Tuning a nanobody against an ArsR-type helix-turn-helix domain

The nanobody covers a largely helical surface of an HTH arsR-type domain-containing protein from Alphaproteobacteria, where charged side chains border a hydrophobic patch. All structures and binding effects here are computed, not measured.

Target: MPSRIIVSRDLAELLKLLAHPDRLRMIEELRNGELDVSGIAEALMLPATRVSQHLAQMRAHRLVEERRDGRNHYYRLSHPHLAEWVVDALQFVDIRNRLDEAEHIDTARALWSAGAKTPSH

Starting nanobody: QVQLQESGGGLVQAGGSLRLSCAASGTIIRFNPVGWYRQAPGKEREFVATIAILGTTKYADSVKGRFTISRDNAKNTVYLQMNSLKPEDTAVYYCAVLDRKNRGVAYWGQGTQVTVSS

Backbone model:
């Protein structure tokens, strides 16, 4: 049985689960312990229903664990080092050039829009 | 050796605005959480705002809705936009690079004075 093929498929499934910006931000927020849905939703500025949907999928694949305390449901990373690994992956991303271009364009558009206030929230 | 340089402080009237900048050499701001802290005379240094590596922001209750933290990775700079300033915001403001694994501060800046007159 070729164990390399099984290991590479398992890693690919993990990467598919991580392939969402909101999930990556949730993983970073959980780096220091557990949060409930409302804590995550407030931090990410997302609807609680969107956060619950992400958590359900991540829990089904054992990326997070749920702890019930009365009516409260808290979530933590199944593997605390996952957050560090995700951040370390930034070293393989050339975001410098893309962020420079996007920010210049967005700044010019904002100024050209006749002094509109920065968007609230 | 890591150096953090704050700028943008000064004297402003209540209700006014200031934008603080924190520039660093190298890429340290890109790969670490960054925070702003402040210390008024005779008081302990207190948390103001943080920005996580993937962009999540957090604020002290006393500044929510008035202050905005942001990061420009290309310029290795973190900003604190301070609006609707109050005399109570008068303090020395410090930029801090936070430890990725722990919540402690790894490096402090020199500080920049913000004075809000009534």
């Amino acid at each position: 049985m070729p164990s390399r093929i099984i290991v590479s498929r398992d890693l690919a499934e993990l990467l598919k689960l991580l392939a969402h910006p909101d999930r990556l931000r949730m993983i970073e927020e959980l780096r220091n312990g557990e949060l409930d849905v409302s804590g995550i939703a407030e931090a990410l500025m997302l609807p609680a229903t969107r956060v619950s949907q992400h958590l359900a999928q991540m829990r089904a694949h054992r990326l997070v664990e749920e702890r019930r305390d009365g009516r409260n449901h808290y979530y933590r990373l199944s593997h605390p080092h996952l957050a560090e690994w995700v951040v370390d992956a930034l070293q393989f991303v050339d975001i410098r050039n893309r962020l420079d271009e996007a920010e210049h364009i967005d700044t010019a558009r904002a100024l050209w829009s006749a002094g509109a206030k920065t968007p609230s929230h | 050796q890591v150096q953090l340089q704050e700028s943008g402080g000064g004297l402003v009237q209540a209700g006014g605005s200031l934008r603080l900048s924190c520039a660093a050499s190298g890429t340290i701001i890109r790969f670490n959480p960054v925070g702003w802290y402040r210390q008024a005379p005779g008081k302990e240094r207190e948390f103001v705002a943080t920005i996580a590596i993937l962009g999540t922001t957090k604020y002290a209750d006393s500044v929510k809705g008035r202050f905005t933290i942001s990061r420009d990775n290309a310029k290795n700079t973190v900003y604190l936009q301070m609006n609707s300033l109050k005399p109570e915001d008068t303090a020395v403001y410090y930029c801090a690079v936070l430890d990725r694994k722990n919540r402690g501060v790894a490096y402090w800046g020199q500080g920049t004075q913000v004075t809000v007159s009534s």

Numbering runs sequentially along each chain, without an antibody scheme. Mutated residues always belong to the binder, and their contact partners to the target. The starting nanobody is the current lead to begin with.

The first mutant combines p.Pro33Ile, p.Arg100Tyr and p.Gly104Lys. Only Arg100, in CDR3, has a steady contact, a salt bridge to Asp88. The predicted grip is tighter, and all three mutations carry forward. In a shifted pose, Tyr100 hydrogen-bonds to Glu28, makes a backbone hydrogen bond with Arg31, and packs against both plus Ala83, Glu84 and Val87. Ile33 grazes Arg31, and Lys104 has no steady partner. A hydroxyl-tipped ring plausibly suits this half-polar site, though the mutations share the credit.

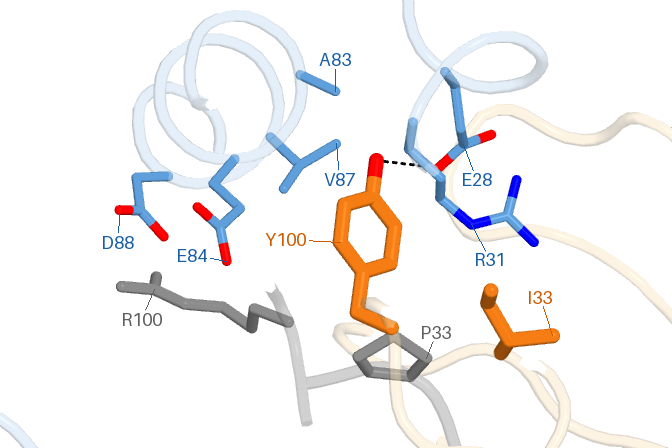
p.Arg100Tyr and p.Pro33Ile near target Glu28, Arg31 and Asp88, with old side chains gray, new ones orange and target residues blue. In every panel, a dashed line is a polar contact in that particular model; the text follows the consensus of the predictions, so the two can differ.

In CDR1 come p.Gly26Arg, p.Arg30Ala and p.Phe31Tyr, where only Phe31 has a steady partner, Leu90. This binder is predicted to engage less tightly than the current lead. Arg26 pairs with Glu103 and Tyr31 adds His104, Ile105 and Ala108, but the pose moves and binder Leu54 loses target Val87. The outlying gains may come at the centre's expense.

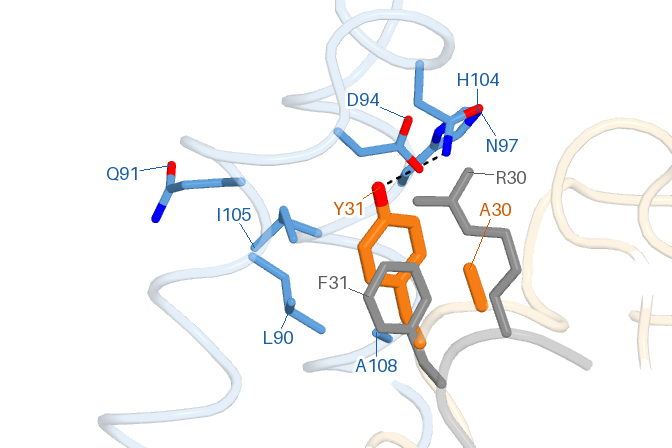
p.Phe31Tyr and p.Arg30Ala with target Leu90, His104, Ile105 and Ala108.

Next are p.Leu54Pro, p.Tyr100Gly and p.Arg103His. Leu54, in CDR2, lies against Leu24, Arg25, Glu28, Val87 and Leu90, with a backbone hydrogen bond to Glu28. Tyr100 holds its site, and Arg103 brushes Asn32. Once these are made, the modelled interaction is badly undermined, with no reliable pose. Proline lacks a backbone NH and glycine a side chain, so two anchors probably fail together.

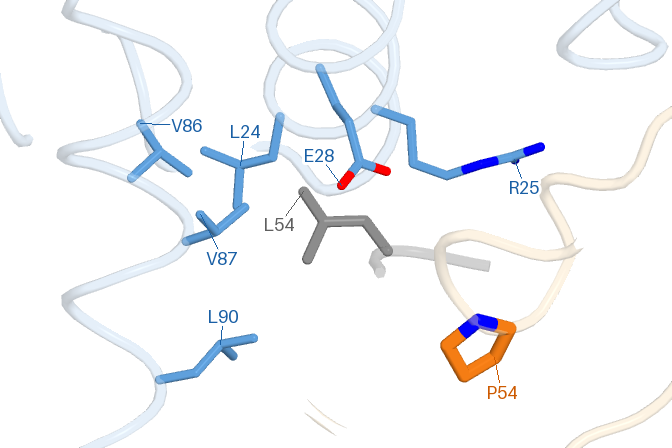
p.Leu54Pro overlaid on the earlier pose, near target Leu24, Arg25 and Glu28.

Within CDR2, p.Ile53Met, p.Thr56Lys and p.Thr57Val come together. Ile53 meets Val87 and bonds to Glu28 through its backbone, Thr56 hydrogen-bonds to Arg25 and touches Glu29 and Ala43, and Thr57 skims Ala43. The predicted complex is far less stable, and the binder cannot be placed confidently. Lysine may be too long and too positive beside Arg25.

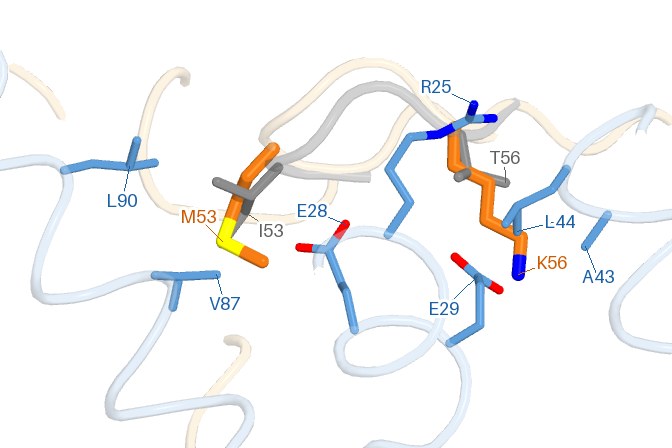
p.Thr56Lys and p.Ile53Met overlaid on the earlier pose, near target Arg25, Glu29 and Val87.

Another mutant carries p.Ile33Asp, p.Lys58Arg and p.Tyr100Arg, altering the light touch on Arg31, a salt bridge to Glu29 and the tyrosine's network. Its computed grip is far looser, and its position uncertain. Losing the ring is a suspect, although the starting nanobody docks with arginine there.

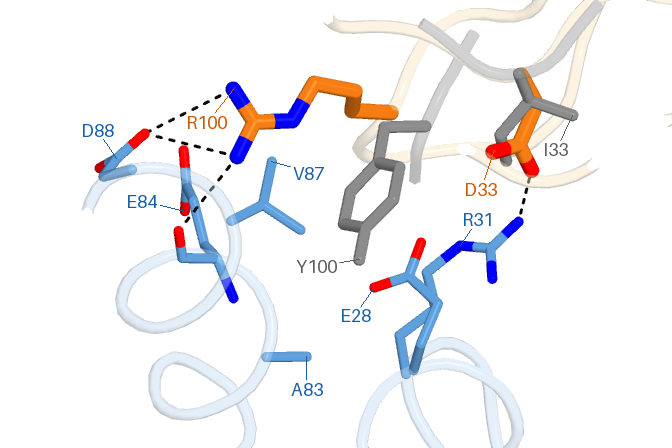
p.Tyr100Arg and p.Ile33Asp with target Glu28, Arg31 and Asp88.

Now take p.Ile28Lys, p.Phe31Leu and p.Ile53Val. Ile28 has no steady partner, Phe31 rests on Leu90, and Ile53 contacts Glu28 and Val87. This binder is expected to engage more tightly and becomes the current lead. The pose shifts, Leu31 and Val53 keep those contacts with smaller side chains, and Lys28 forms a salt bridge to Glu101. Either the charge pair or an easier fit could explain the gain.

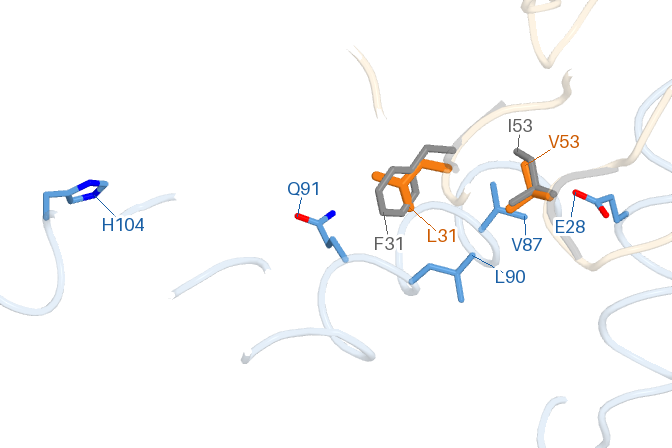
p.Ile53Val and p.Phe31Leu with target Glu28, Val87 and Leu90.

With p.Ala52His and p.Lys101His, the residues replaced are an alanine just reaching Glu28 and Glu29 and a lysine lying against Glu84. The predicted interaction is severely weakened, leaving no dependable pose. His52 may crowd the interface, while a mostly neutral His101 would complement Glu84 less well.

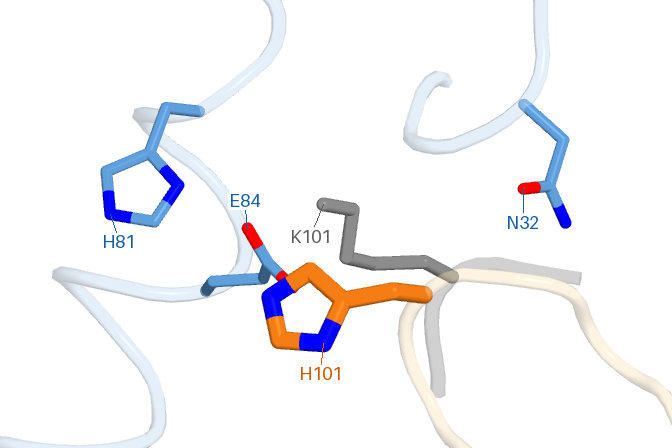
p.Lys101His overlaid on the earlier pose, near target Asn32, His81 and Glu84.

The pair p.Ile33Leu and p.Tyr100Ser again changes the two side chains beside target Arg31. The modelled complex is much less stable and has no clear arrangement. Serine keeps a hydroxyl but presumably cannot match the ring's reach or packing.

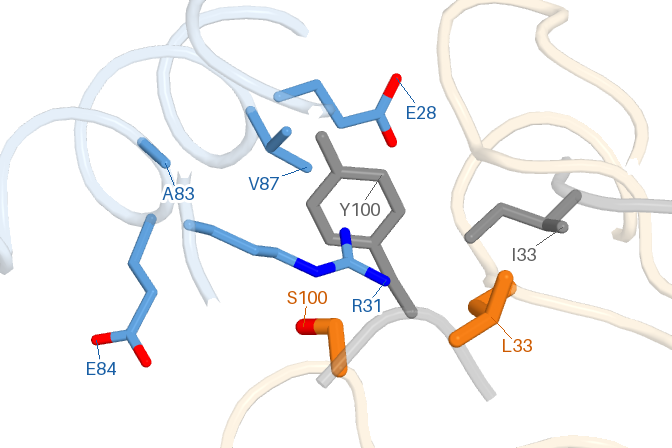
p.Tyr100Ser and p.Ile33Leu with target Glu28, Arg31 and Val87.

Then come p.Lys28His, p.Thr56Trp and p.Arg103Gln. Lys28 pairs with Glu101, Thr56 bonds to Arg25, and Arg103 now has no steady partner. The predicted grip is much looser, with no convincing placement. Tryptophan, like lysine, may overfill the threonine's space, though the other mutations could contribute.

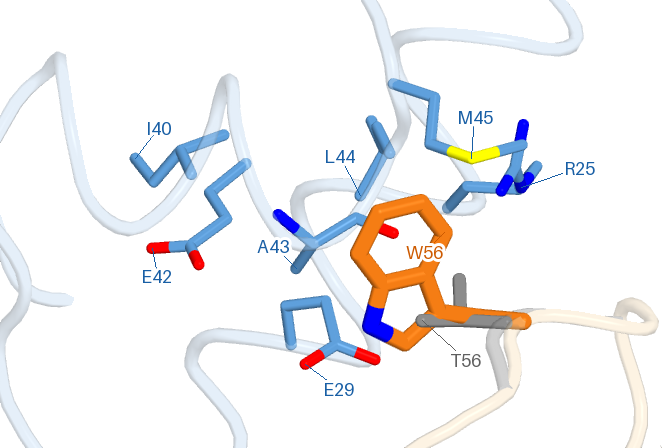
p.Thr56Trp overlaid on the earlier pose, near target Arg25, Glu29 and Ala43.

In p.Lys58His with p.Asp99Arg, Lys58 starts out salt-bridged to Glu29 and Asp99 has no steady contact. This binder is predicted to engage more tightly and takes over as the current lead. His58 hydrogen-bonds to Glu29 and packs against it and Ala43, while Arg99 finds no steady partner. As the pose shifts, binder Lys64 pairs with target Glu42, and binder Lys101 and Asn102 gain backbone-mediated hydrogen bonds to target Pro80 and Asn32, respectively. The compact ring may allow closer seating, but neither mutation is tested alone.

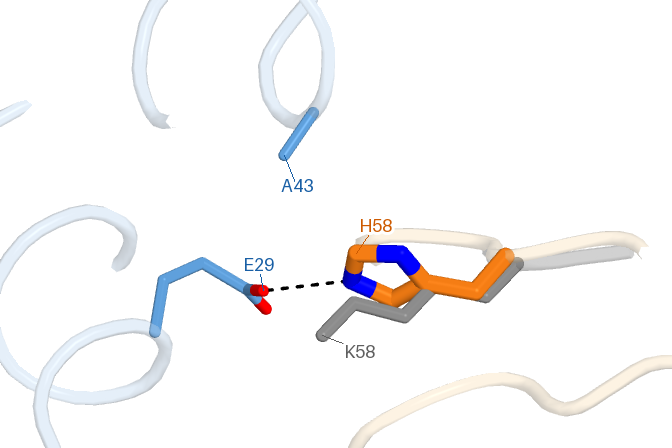
p.Lys58His with target Glu29 and Ala43.

Two reversions follow, p.Lys28Ile and p.Tyr100Arg. Lys28 no longer has a steady contact, while Tyr100 retains its whole network. With both made, the computed interaction is heavily undermined and no pose is trustworthy. That points to the tyrosine as the costlier loss.

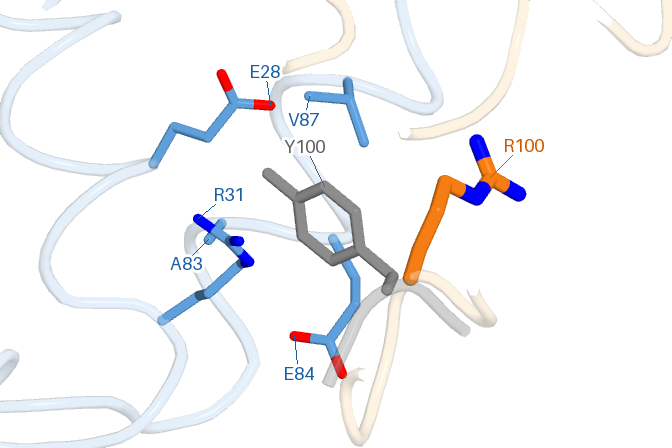
p.Tyr100Arg overlaid on the earlier pose, near target Glu28, Arg31 and Val87.

Another combination is p.Lys28Ile, p.Val53Ile and p.Tyr100Arg, adding a change at the valine that touches Glu28 and Val87. The predicted complex is far less stable than the current lead's, again without a settled pose. Restoring Ile53 apparently cannot compensate for the other two.

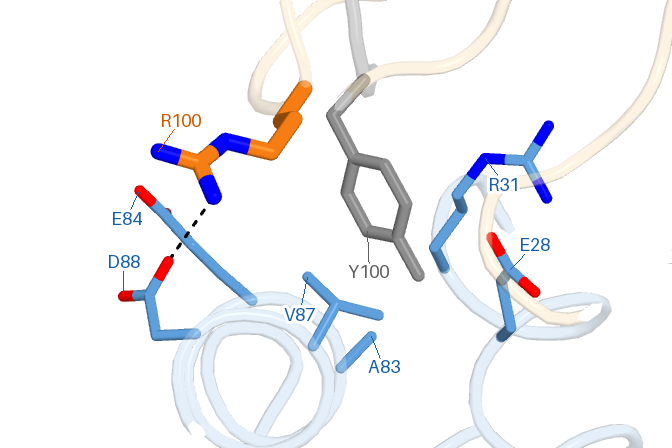
p.Tyr100Arg with target Glu28, Arg31 and Asp88.

With p.Lys28Asn and p.Tyr100Glu, the unpartnered lysine and the well-connected tyrosine change again. The modelled grip is far looser. Asn28 has no steady partner, and Glu100 touches Arg31 and Val87 but sits against Glu28, which likely repels it. The pose shifts, and although binder Arg103 reaches target Arg31, binder Leu54 loses Val87 and binder Lys101 loses its bonds to Pro80 and Glu84.

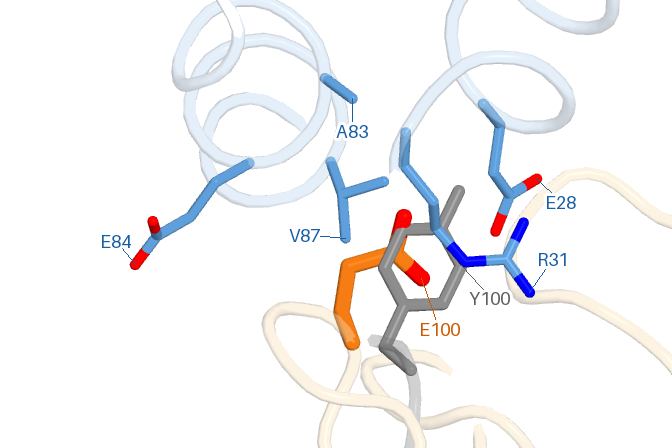
p.Tyr100Glu with target Glu28, Arg31 and Val87.

The mutations p.Leu54Phe and p.Tyr100Leu replace two residues that both contact Glu28 and Val87. This binder is expected to engage far less tightly. Phe54 trades Val87 for Val86 and Leu90. Leu100 keeps Arg31, Glu84 and Val87 but loses Glu28 and Ala83, and binder Lys101 loses its bond to Pro80. Hydrophobic bulk alone seems insufficient at position 100, though Phe54 may also cost something.

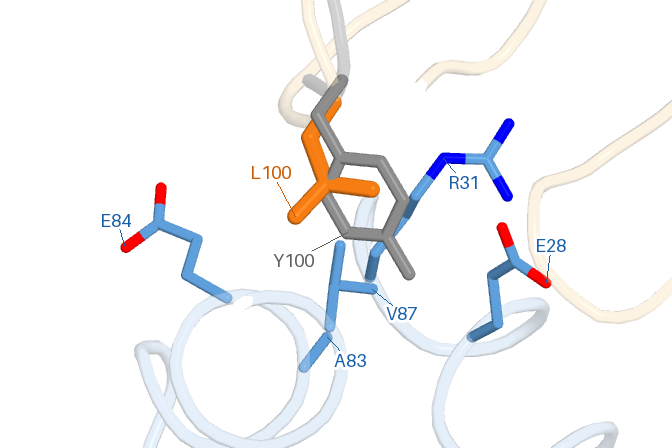
p.Tyr100Leu with target Glu28, Arg31, Glu84 and Val87.

Consider p.Arg30Asn, p.Leu54Tyr and p.Lys101Tyr. Arg30 now pairs with Asp94, Leu54 sits by Leu24 and Val87, and Lys101 bonds to Glu84 and Pro80. The predicted interaction is greatly weakened, with no credible pose. Removing two salt bridges while enlarging a central side chain is probably too disruptive.

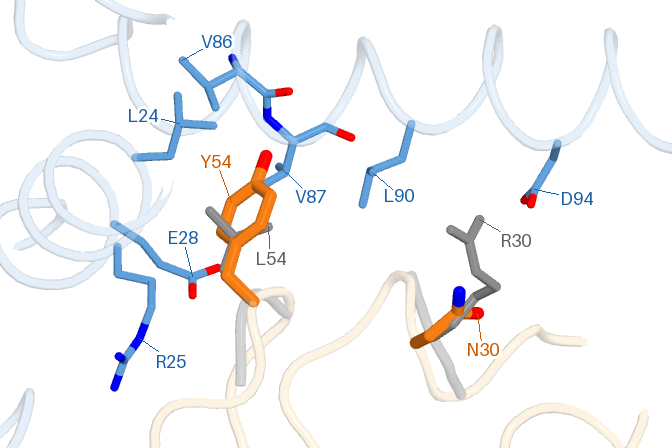
p.Leu54Tyr and p.Arg30Asn overlaid on the earlier pose, near target Leu24, Val87 and Asp94.

Back in CDR2, p.Leu54Ile, p.Gly55Ser and p.Thr56Lys alter the stretch covering Arg25, Glu28 and Glu29, where Gly55 only grazes Glu28. The computed complex is far less stable, and its geometry unresolved. Lys56 is again a suspect, but branching at 54 or losing glycine's flexibility could also distort the loop.

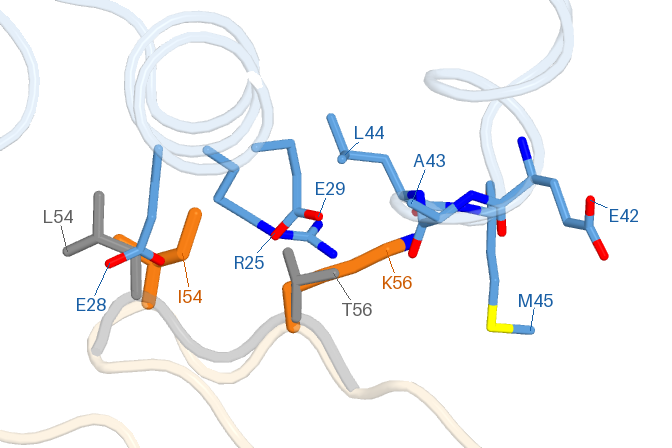
p.Leu54Ile and p.Thr56Lys overlaid on the earlier pose, near target Arg25, Glu28 and Glu29.

The best design overall is the lead that gains His58 and Arg99, with a confidently modelled interface and far better predicted binding than the start. It also retains Lys28, Leu31, Ile33, Val53, Tyr100 and Lys104.

Final nanobody: QVQLQESGGGLVQAGGSLRLSCAASGTKIRLNIVGWYRQAPGKEREFVATIAVLGTTHYADSVKGRFTISRDNAKNTVYLQMNSLKPEDTAVYYCAVLRYKNRKVAYWGQGTQVTVSS

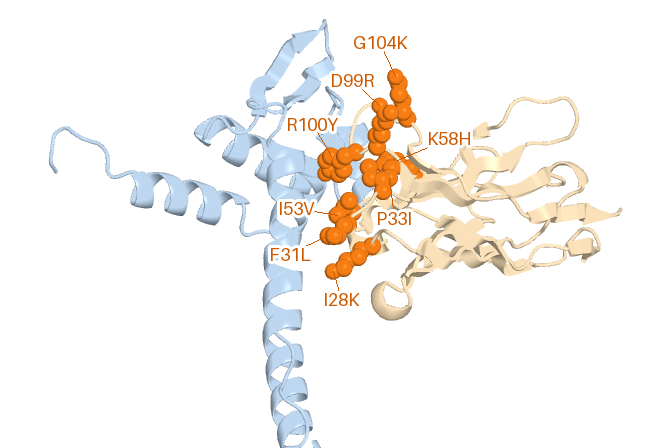
The final complex, with the target pale blue, the binder pale orange and side chains differing from the start as orange spheres.

The predictions favor a binder that surrounds target Glu28, with backbone hydrogen bonds from binder positions 53 and 54 and a tyrosine at 100 that also packs against target Arg31 and Val87. They favor moderate aliphatic side chains at binder 31, 53 and 54 for the patch of Leu24, Val87 and Leu90, a small polar threonine at 56 for Arg25, and histidine at 58 for Glu29. Around the rim, binder Arg30, Lys64 and Lys101 complement target Asp94, Glu42 and Glu84. Since every mutant carries several mutations, these preferences are inferences, but the predictions argue against replacing binder Tyr100 or Leu54, adding bulk at 52 or 56, removing the charge at 101, or placing an acid beside target Glu28.